Target, a DUF4124 domain-containing protein from Gammaproteobacteria: MRSATTACLLLATLIGAGAVASETTVYMWVDENGVPQYTDRPPDDADVHPTRIQSRRTDPEAVQARVQQDRDLRQARAERRQQDEEAAAEEAARRNETLQQRQVNCEQARKKLETYENSRRLYRPLPNGEREYLTDEELDQARAQARAQVREWCD

Starting binder, a 64-residue minibinder: QVFFPELDPDQELEDIFMMFEMMLFDILQESRNNGEGAFDDETYEEILEMFRFFFEEVERRREQ

Folding the sequences together gives this model.
């Protein structure tokens, strides 16, 4: 959205620039302190070098548009950098959360395997509070599945 | 599918808590993998049976 808005402003500026003519001349000189100065009139007593500036007439509206365009481009680049940094931080946070969740899953899978291997019997609870104990074959399969879960999460 | 271990009479209560935590984690993980945001009736009954499993063991040890 901001990129589209910036492009629209740039296009509008280009369209408008074709209609503007300016007769304003800008002079640049270096004062006694070595600081560049700009004026629309030649100063009488400063060290003025008209050849240091294009001694051509400048359009003040075109200069303001160019300055604004440069500010807009710098701002858009800064916003892009900030967005990229925020996206990278979000991705790093998700990756860290995934790694932490994987470690939790690994620890739990190891506890489950230990429980299933060290227990004499396993059972399914029934609605009436009774127990349906696993057969030896079902117990072997449950232990094998628990080993597979350890391999899945702990590698 | 979560299976319940048959406990030994000498098993430490701390180990039973760890097994309780493991069983609860598995039930909740299986519910999440099935894409459900709320517990269905079967998951709810499994959780209730886990509490019953735990309270029965605590009561058995208190009677000793």
């Amino acid at each position: 959205m901001r990129s589209a808005t910036t492009a629209c402003l740039l296009l509008a500026t280009l369209i408008g620039a074709g209609a503007v003519a300016s007769e304003t001349t800008v002079y640049m000189w270096v004062d006694e302190n070595g600081v560049p100065q700009y004026t629309d009139r030649p100063p009488d007593d400063a060290d003025v070098h008209p050849t240091r500036i294009q001694s051509r007439r400048t359009d003040p509206e075109a200069v303001q548009a160019r300055v604004q365009q440069d500010r807009d481009l710098r701002q858009a680049r800064a916003e892009r950098r900030q967005q990229d940094e925020e996206a990278a931080a979000e991705e790093a946070a998700r990756r860290n959360e995934t790694l932490q969740q994987r470690q939790v899953n690994c620890e739990q899978a190891r506890k489950k395997l230990e429980t299933y291997e060290n227990s004499r019997r396993l059972y399914r609870p029934l609605p009436n509070g009774e127990r349906e104990y696993l057969t030896d074959e079902e117990l072997d399969q449950a232990r094998a599945q628990a080993r597979a879960q350890v391999r899945e999460w702990c590698d | 599918q979560v299976f319940f271990p048959e406990l030994d009479p000498d098993q430490e209560l701390e180990d039973i808590f760890m097994m309780f935590e493991m069983m609860l984690f598995d039930i909740l993980q299986e519910s999440r993998n099935n894409g459900e945001g709320a517990f269905d009736d079967e998951t709810y009954e499994e959780i209730l049976e886990m509490f019953r499993f735990f309270f029965e063991e605590v009561e058995r040890r208190r009677e000793q």

The site combined a helical face of the target, from V104 to Y116, with a loop and strands that included R120, R121, Y123 and P125. The starting binder laid its first helix against the former and its N-terminal loop along the latter. Below, residues numbered above 100 belong to the target and all others to the binder. Nothing here was measured: every structure and outcome is a prediction.

## Variant 1

F4N+S31A+F53L compromised predicted affinity, and no reliable pose emerged. F4 had paired its backbone with target Y123 and packed against Y123 and P125. A small, polar asparagine probably covered those rings poorly, although the substitutions at the largely unengaged S31 and F53 may also have mattered.

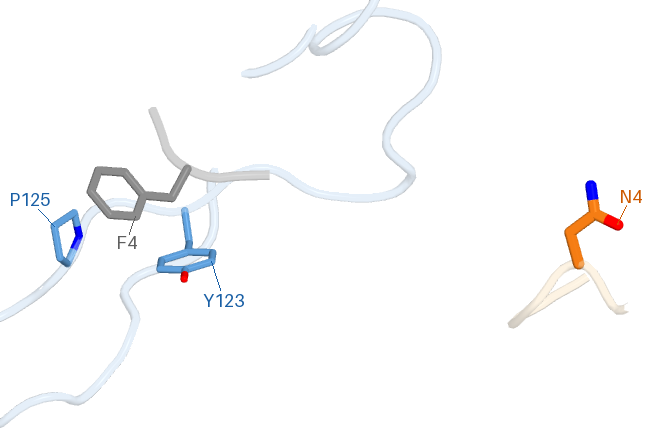
F4N near Y123 and P125, overlaid on the earlier pose, with the old side chain gray, the new one orange and target residues blue. In every panel, a dashed line is a polar contact in that particular model; the description keeps to bonds found in a majority of the models.

## Variant 2

L7P+E21G was likely detrimental to binding relative to the working design. L7 had no stable contact, and E21 only grazed Q108 and K111, so lost contacts hardly explained the uncertain pose. Proline restricts a loop and glycine loosens a helix, so backbone effects were possible.

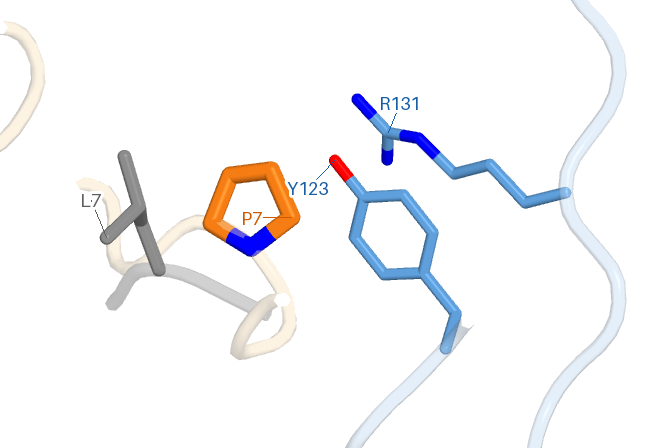
L7P with target Y123 and R131.

## Variant 3

For the binder carrying F3L+L7P, predicted association was disfavored, with no dependable pose. F3 had made a backbone hydrogen bond to Y116 and nestled among Y116, L122, R124, L134 and A142. Leucine may have filled this mostly hydrophobic pocket less well in this background, but its effect could not be separated from the proline's.

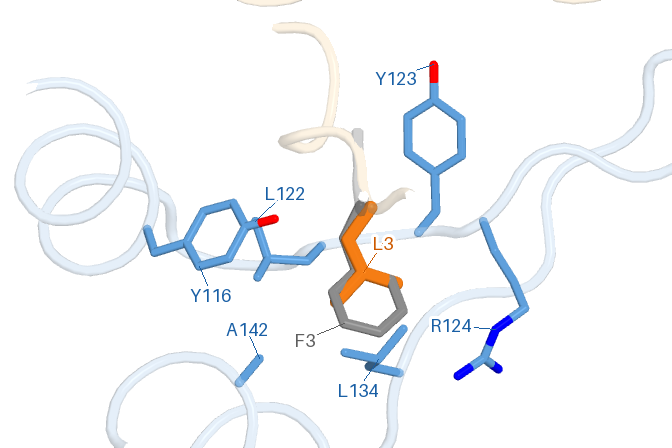
F3L amid target Y116, L122, Y123, R124, L134 and A142.

## Variant 4

Following F4N+M22R+R52Q, the binder was predicted to bind less tightly and could not be placed with confidence. M22 had rested on K111, K112 and T115, where arginine would bring a positive charge to two lysines. The F4 ring was removed too, offering a second explanation; R52 had only brushed G129.

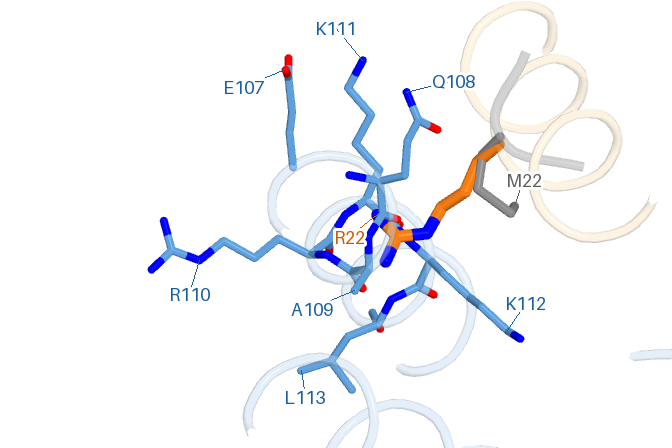
M22R overlaid on the earlier pose, near target Q108, K111 and K112.

## Variant 5

One would expect F3H+P5G+E21M+F53M to bind more weakly than the working design. Its pose was unresolved. Histidine brought polarity to the pocket-filling position, while glycine removed the P5 ring that had lain on T115. Either could have unsettled the loop, whereas E21 and F53 had little contact to lose.

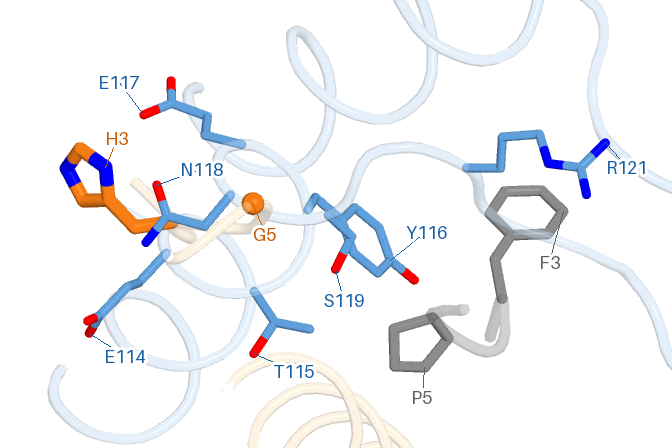
F3H and P5G overlaid on the earlier pose, near target T115, Y116 and R121.

## Variant 6

With F4A+E6Q+Q29H, predicted association seemed to deteriorate, leaving no trustworthy pose. E6 had formed a backbone hydrogen bond and a salt bridge with R121 and packed on Y133. Glutamine removed the charge and alanine removed the F4 ring, plausibly weakening the loop's hold twice over. Q29 had scarcely reached N105.

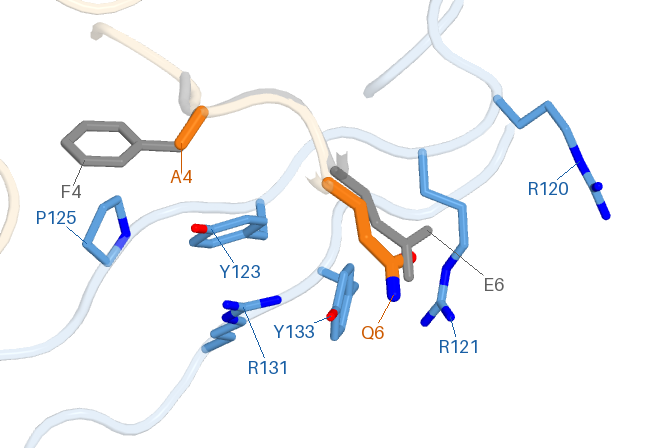
E6Q and F4A with target R120, R121, Y123, P125, R131 and Y133.

## Variant 7

V2I+M22I+L48A boosted predicted affinity and became the working design. I22 kept the packing on K112 and T115 but let go of K111. Position 2 shifted its light touch from Y116 to R124, and position 48 stayed off the target.

Elsewhere, E6 gained a hydrogen bond to Y133 and packing on Y123, and F25 reached A109, while F3 stopped packing on Y116. The binder may have seated better overall, but no substitution was tested alone.

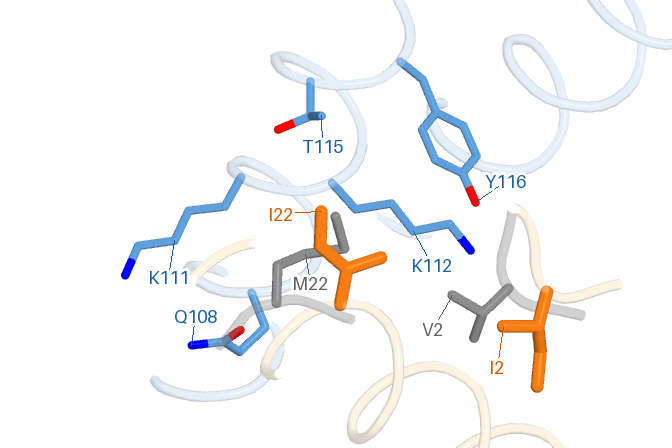
M22I and V2I with target Q108, K111, K112, T115 and Y116.

## Variant 8

I2Y+Q29H+R32I+F53W was likely harmful to binding. In the working design, Q29 had hydrogen-bonded to W153, and R32 had packed on W153 and formed a salt bridge with E152. Neither replacement held a contact. Y2 also lay clear of the target, and W53 merely skimmed Y123, where F53 had packed on Y123 and P125.

The pose shifted and the E21 salt bridge to K111 broke. New packing by M19 and E49 apparently did not compensate.

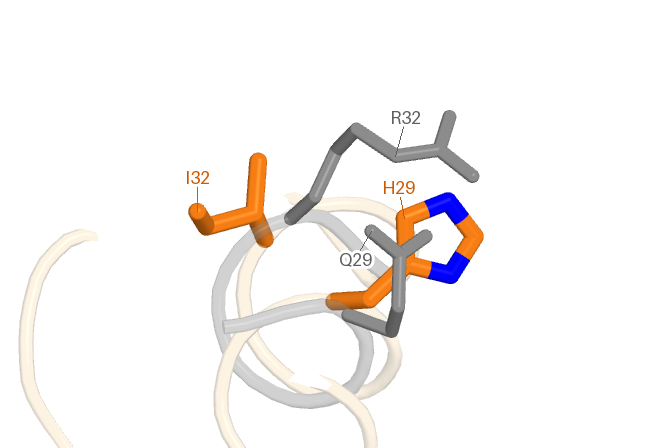
Q29H and R32I, with the old binder overlaid on the new pose and no target residue near enough to draw.

## Variant 9

For F3L+E21G+M23I, predicted association was strongly disfavored, and no credible pose remained. Glycine removed the salt bridge from E21 to K111 just as leucine shrank the side chain in the pocket, a combination that may have cost too much. M23 had not engaged the target.

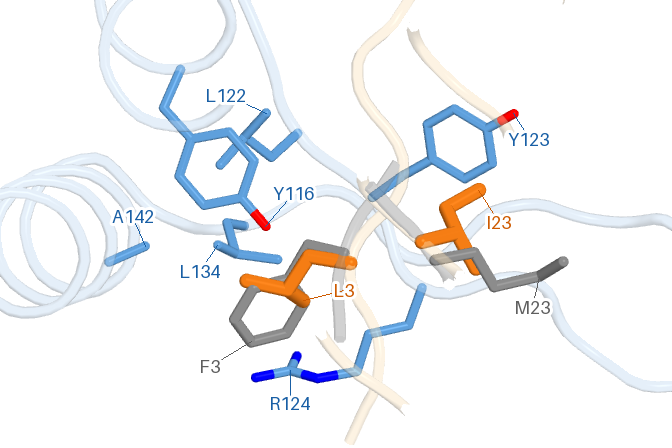
F3L and M23I, with target Y116, L122, R124, L134 and A142 among the residues drawn.

## Variant 10

Following F3L+F4L+G37D+M50Y, the binder was expected to bind less tightly. L3 retained the backbone bond to Y116 and packing on R124 and L134, but lost L122 and A142. L4 preserved the contacts of F4, Y50 packed on P125, and D37 stayed clear. Thinner packing from the two leucines was a possible cause, though the contacts did not settle it.

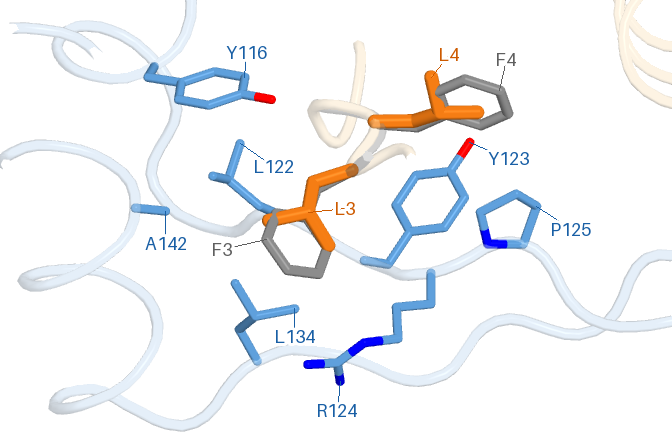
F3L and F4L with target Y116, L122, Y123, R124, P125, L134 and A142.

## Variant 11

One would expect E21H+R32E to bind much more weakly than the working design. It gave no convincing pose. Histidine gave up the negative charge facing K111, and glutamate put a like charge opposite E152. Losing both salt bridges probably undermined the first helix's placement.

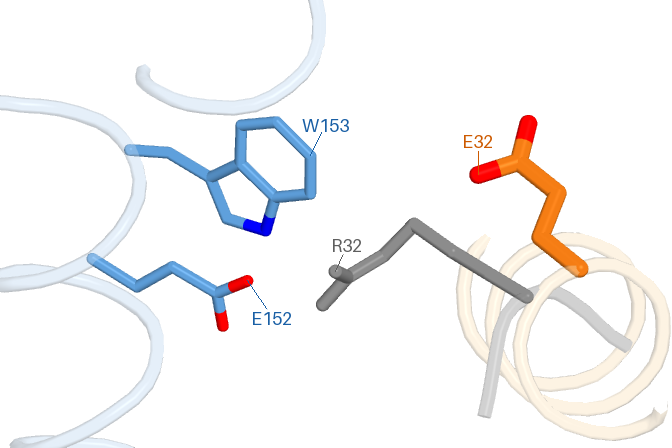
R32E beside target E152 and W153.

## Variant 12

With F3L+L7P, now on the variant 7 background, predicted association seemed to improve, and the pair was carried forward. L3 packed only on R124 and L134, without the Y116 backbone bond, but P7 gained packing on R131. In the second helix, F53 reached P127 and E57 hydrogen-bonded to Y123.

These gains apparently outweighed the contacts E6 and D26 gave up. The same pair had lost in variant 3, so its value depended on the surrounding sequence.

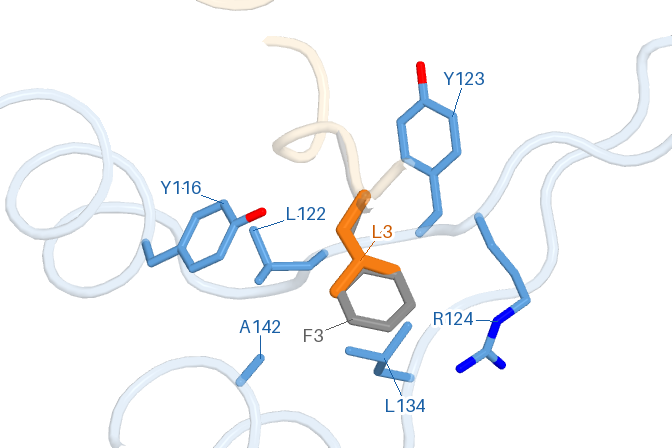
F3L within the pocket of target Y116, L122, Y123, R124, L134 and A142.

## Variant 13

E21G+F53Y raised predicted affinity and was kept. Glycine gave up the K111 salt bridge, and Y53 only grazed Y123 and R131, where F53 had packed on P125, L126 and P127.

The pose shifted, however: L3 gained Y116 and L122, I22 traded K112 and T115 for K111, and P7 came off R131. Fuller burial of L3 might explain the gain. E21G had appeared in losing variants 2 and 9, so it was no general remedy.

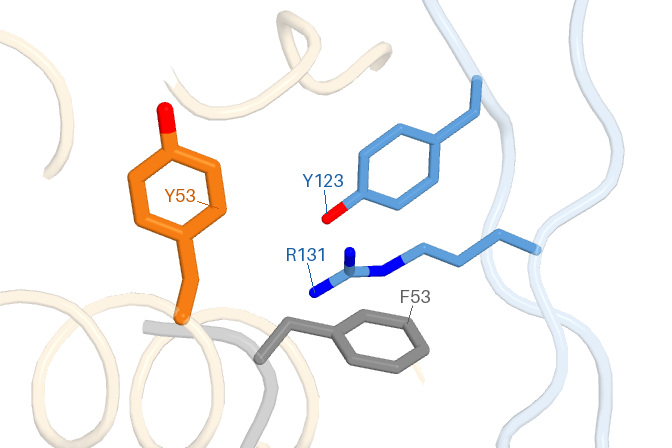
F53Y near target Y123 and R131, with the old binder overlaid on the new pose.

## Variant 14

I2F+L3M+I22V+Y53F was likely very detrimental to binding. The pose moved again. M3 held L134 and A142 but lost Y116 and L122, while V22 slid from Q108 and K111 to K112, T115 and Y116. F2 remained peripheral, and F53 packed on P125 and G129.

E45 left P127, and E49 lost its hydrogen bond and packing with Y123. Those second-helix contacts and the fit of L3 were probably worth more than the new contacts, which included some from F25 and Q29.

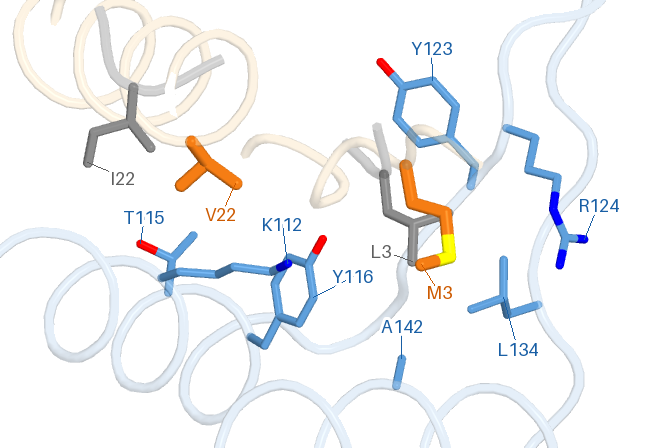
L3M and I22V with target K112, T115, Y116, Y123, R124, L134 and A142.

## Variant 15

For the binder carrying E30D+T43V+I47V+E57A, predicted association was favored, making it the working design. None of these helical positions had a stable target contact before or after. The only gain was R52 packing on G129, so the benefit was presumably indirect, and the contacts left it largely unexplained.

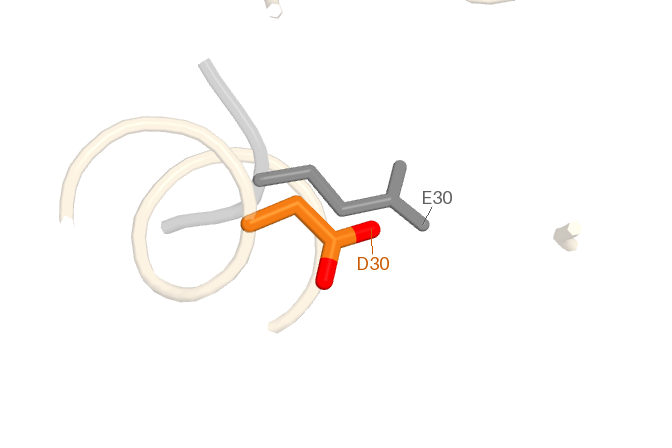
E30D, with no target residue close enough to show.

## Variant 16

Following L3F+P7F+I22M+Y53S, the binder was predicted to bind far less tightly, with no well-defined pose. L3 had packed on Y116, L122, R124 and L134, and I22 on Q108 and K111. Their original side chains may no longer have suited the shifted interface. P7 and Y53 had made only glancing contacts, but replacing them could have altered the loop or its support.

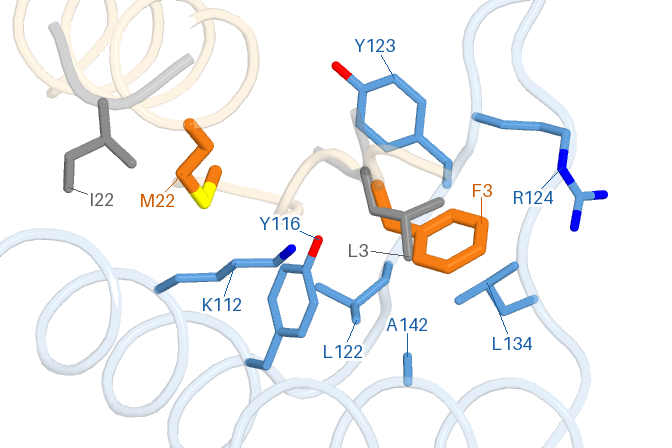
L3F and I22M with target K112, Y116, L122, Y123, R124, L134 and A142.

## What the predictions favor

The best design was variant 15, predicted to bind far better than the start, with a confidently modelled interface. It carried V2I+F3L+L7P+E21G+M22I+E30D+T43V+I47V+L48A+F53Y+E57A.

Final sequence: QILFPEPDPDQELEDIFMMFGIMLFDILQDSRNNGEGAFDDEVYEEVAEMFRYFFEAVERRREQ

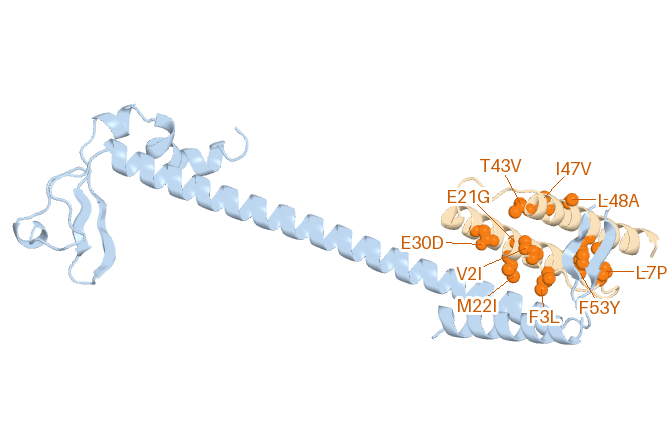
The final complex, with the target pale blue, the binder pale orange and side chains that differ from the start as orange spheres.

The predictions favored an N-terminal loop that paired its backbone with target R121 and Y123. Position 3 needed a hydrophobic side chain among Y116, L122, R124 and L134, with leucine or phenylalanine preferred according to background. F4 covered Y123 and P125, P5 lay on T115, and the acidic E6 met R120 and R121.

On the first helix, the models favored nonpolar I22 and F25 against the long side chains of Q108 and K111, with D26 countering K112. On the second, E45 packed on P127, E49 hydrogen-bonded to Y123, and both E49 and E56 formed salt bridges with R131. R52 bonded to the G129 backbone, though its charge sat close to R131.

The predictions argued against small or polar residues at positions 3 and 4, neutralizing E6, placing a positive charge at 22, and breaking several salt bridges together. Because substitutions always came in groups, each of these cautions is an inference, best rechecked whenever the background or pose changes.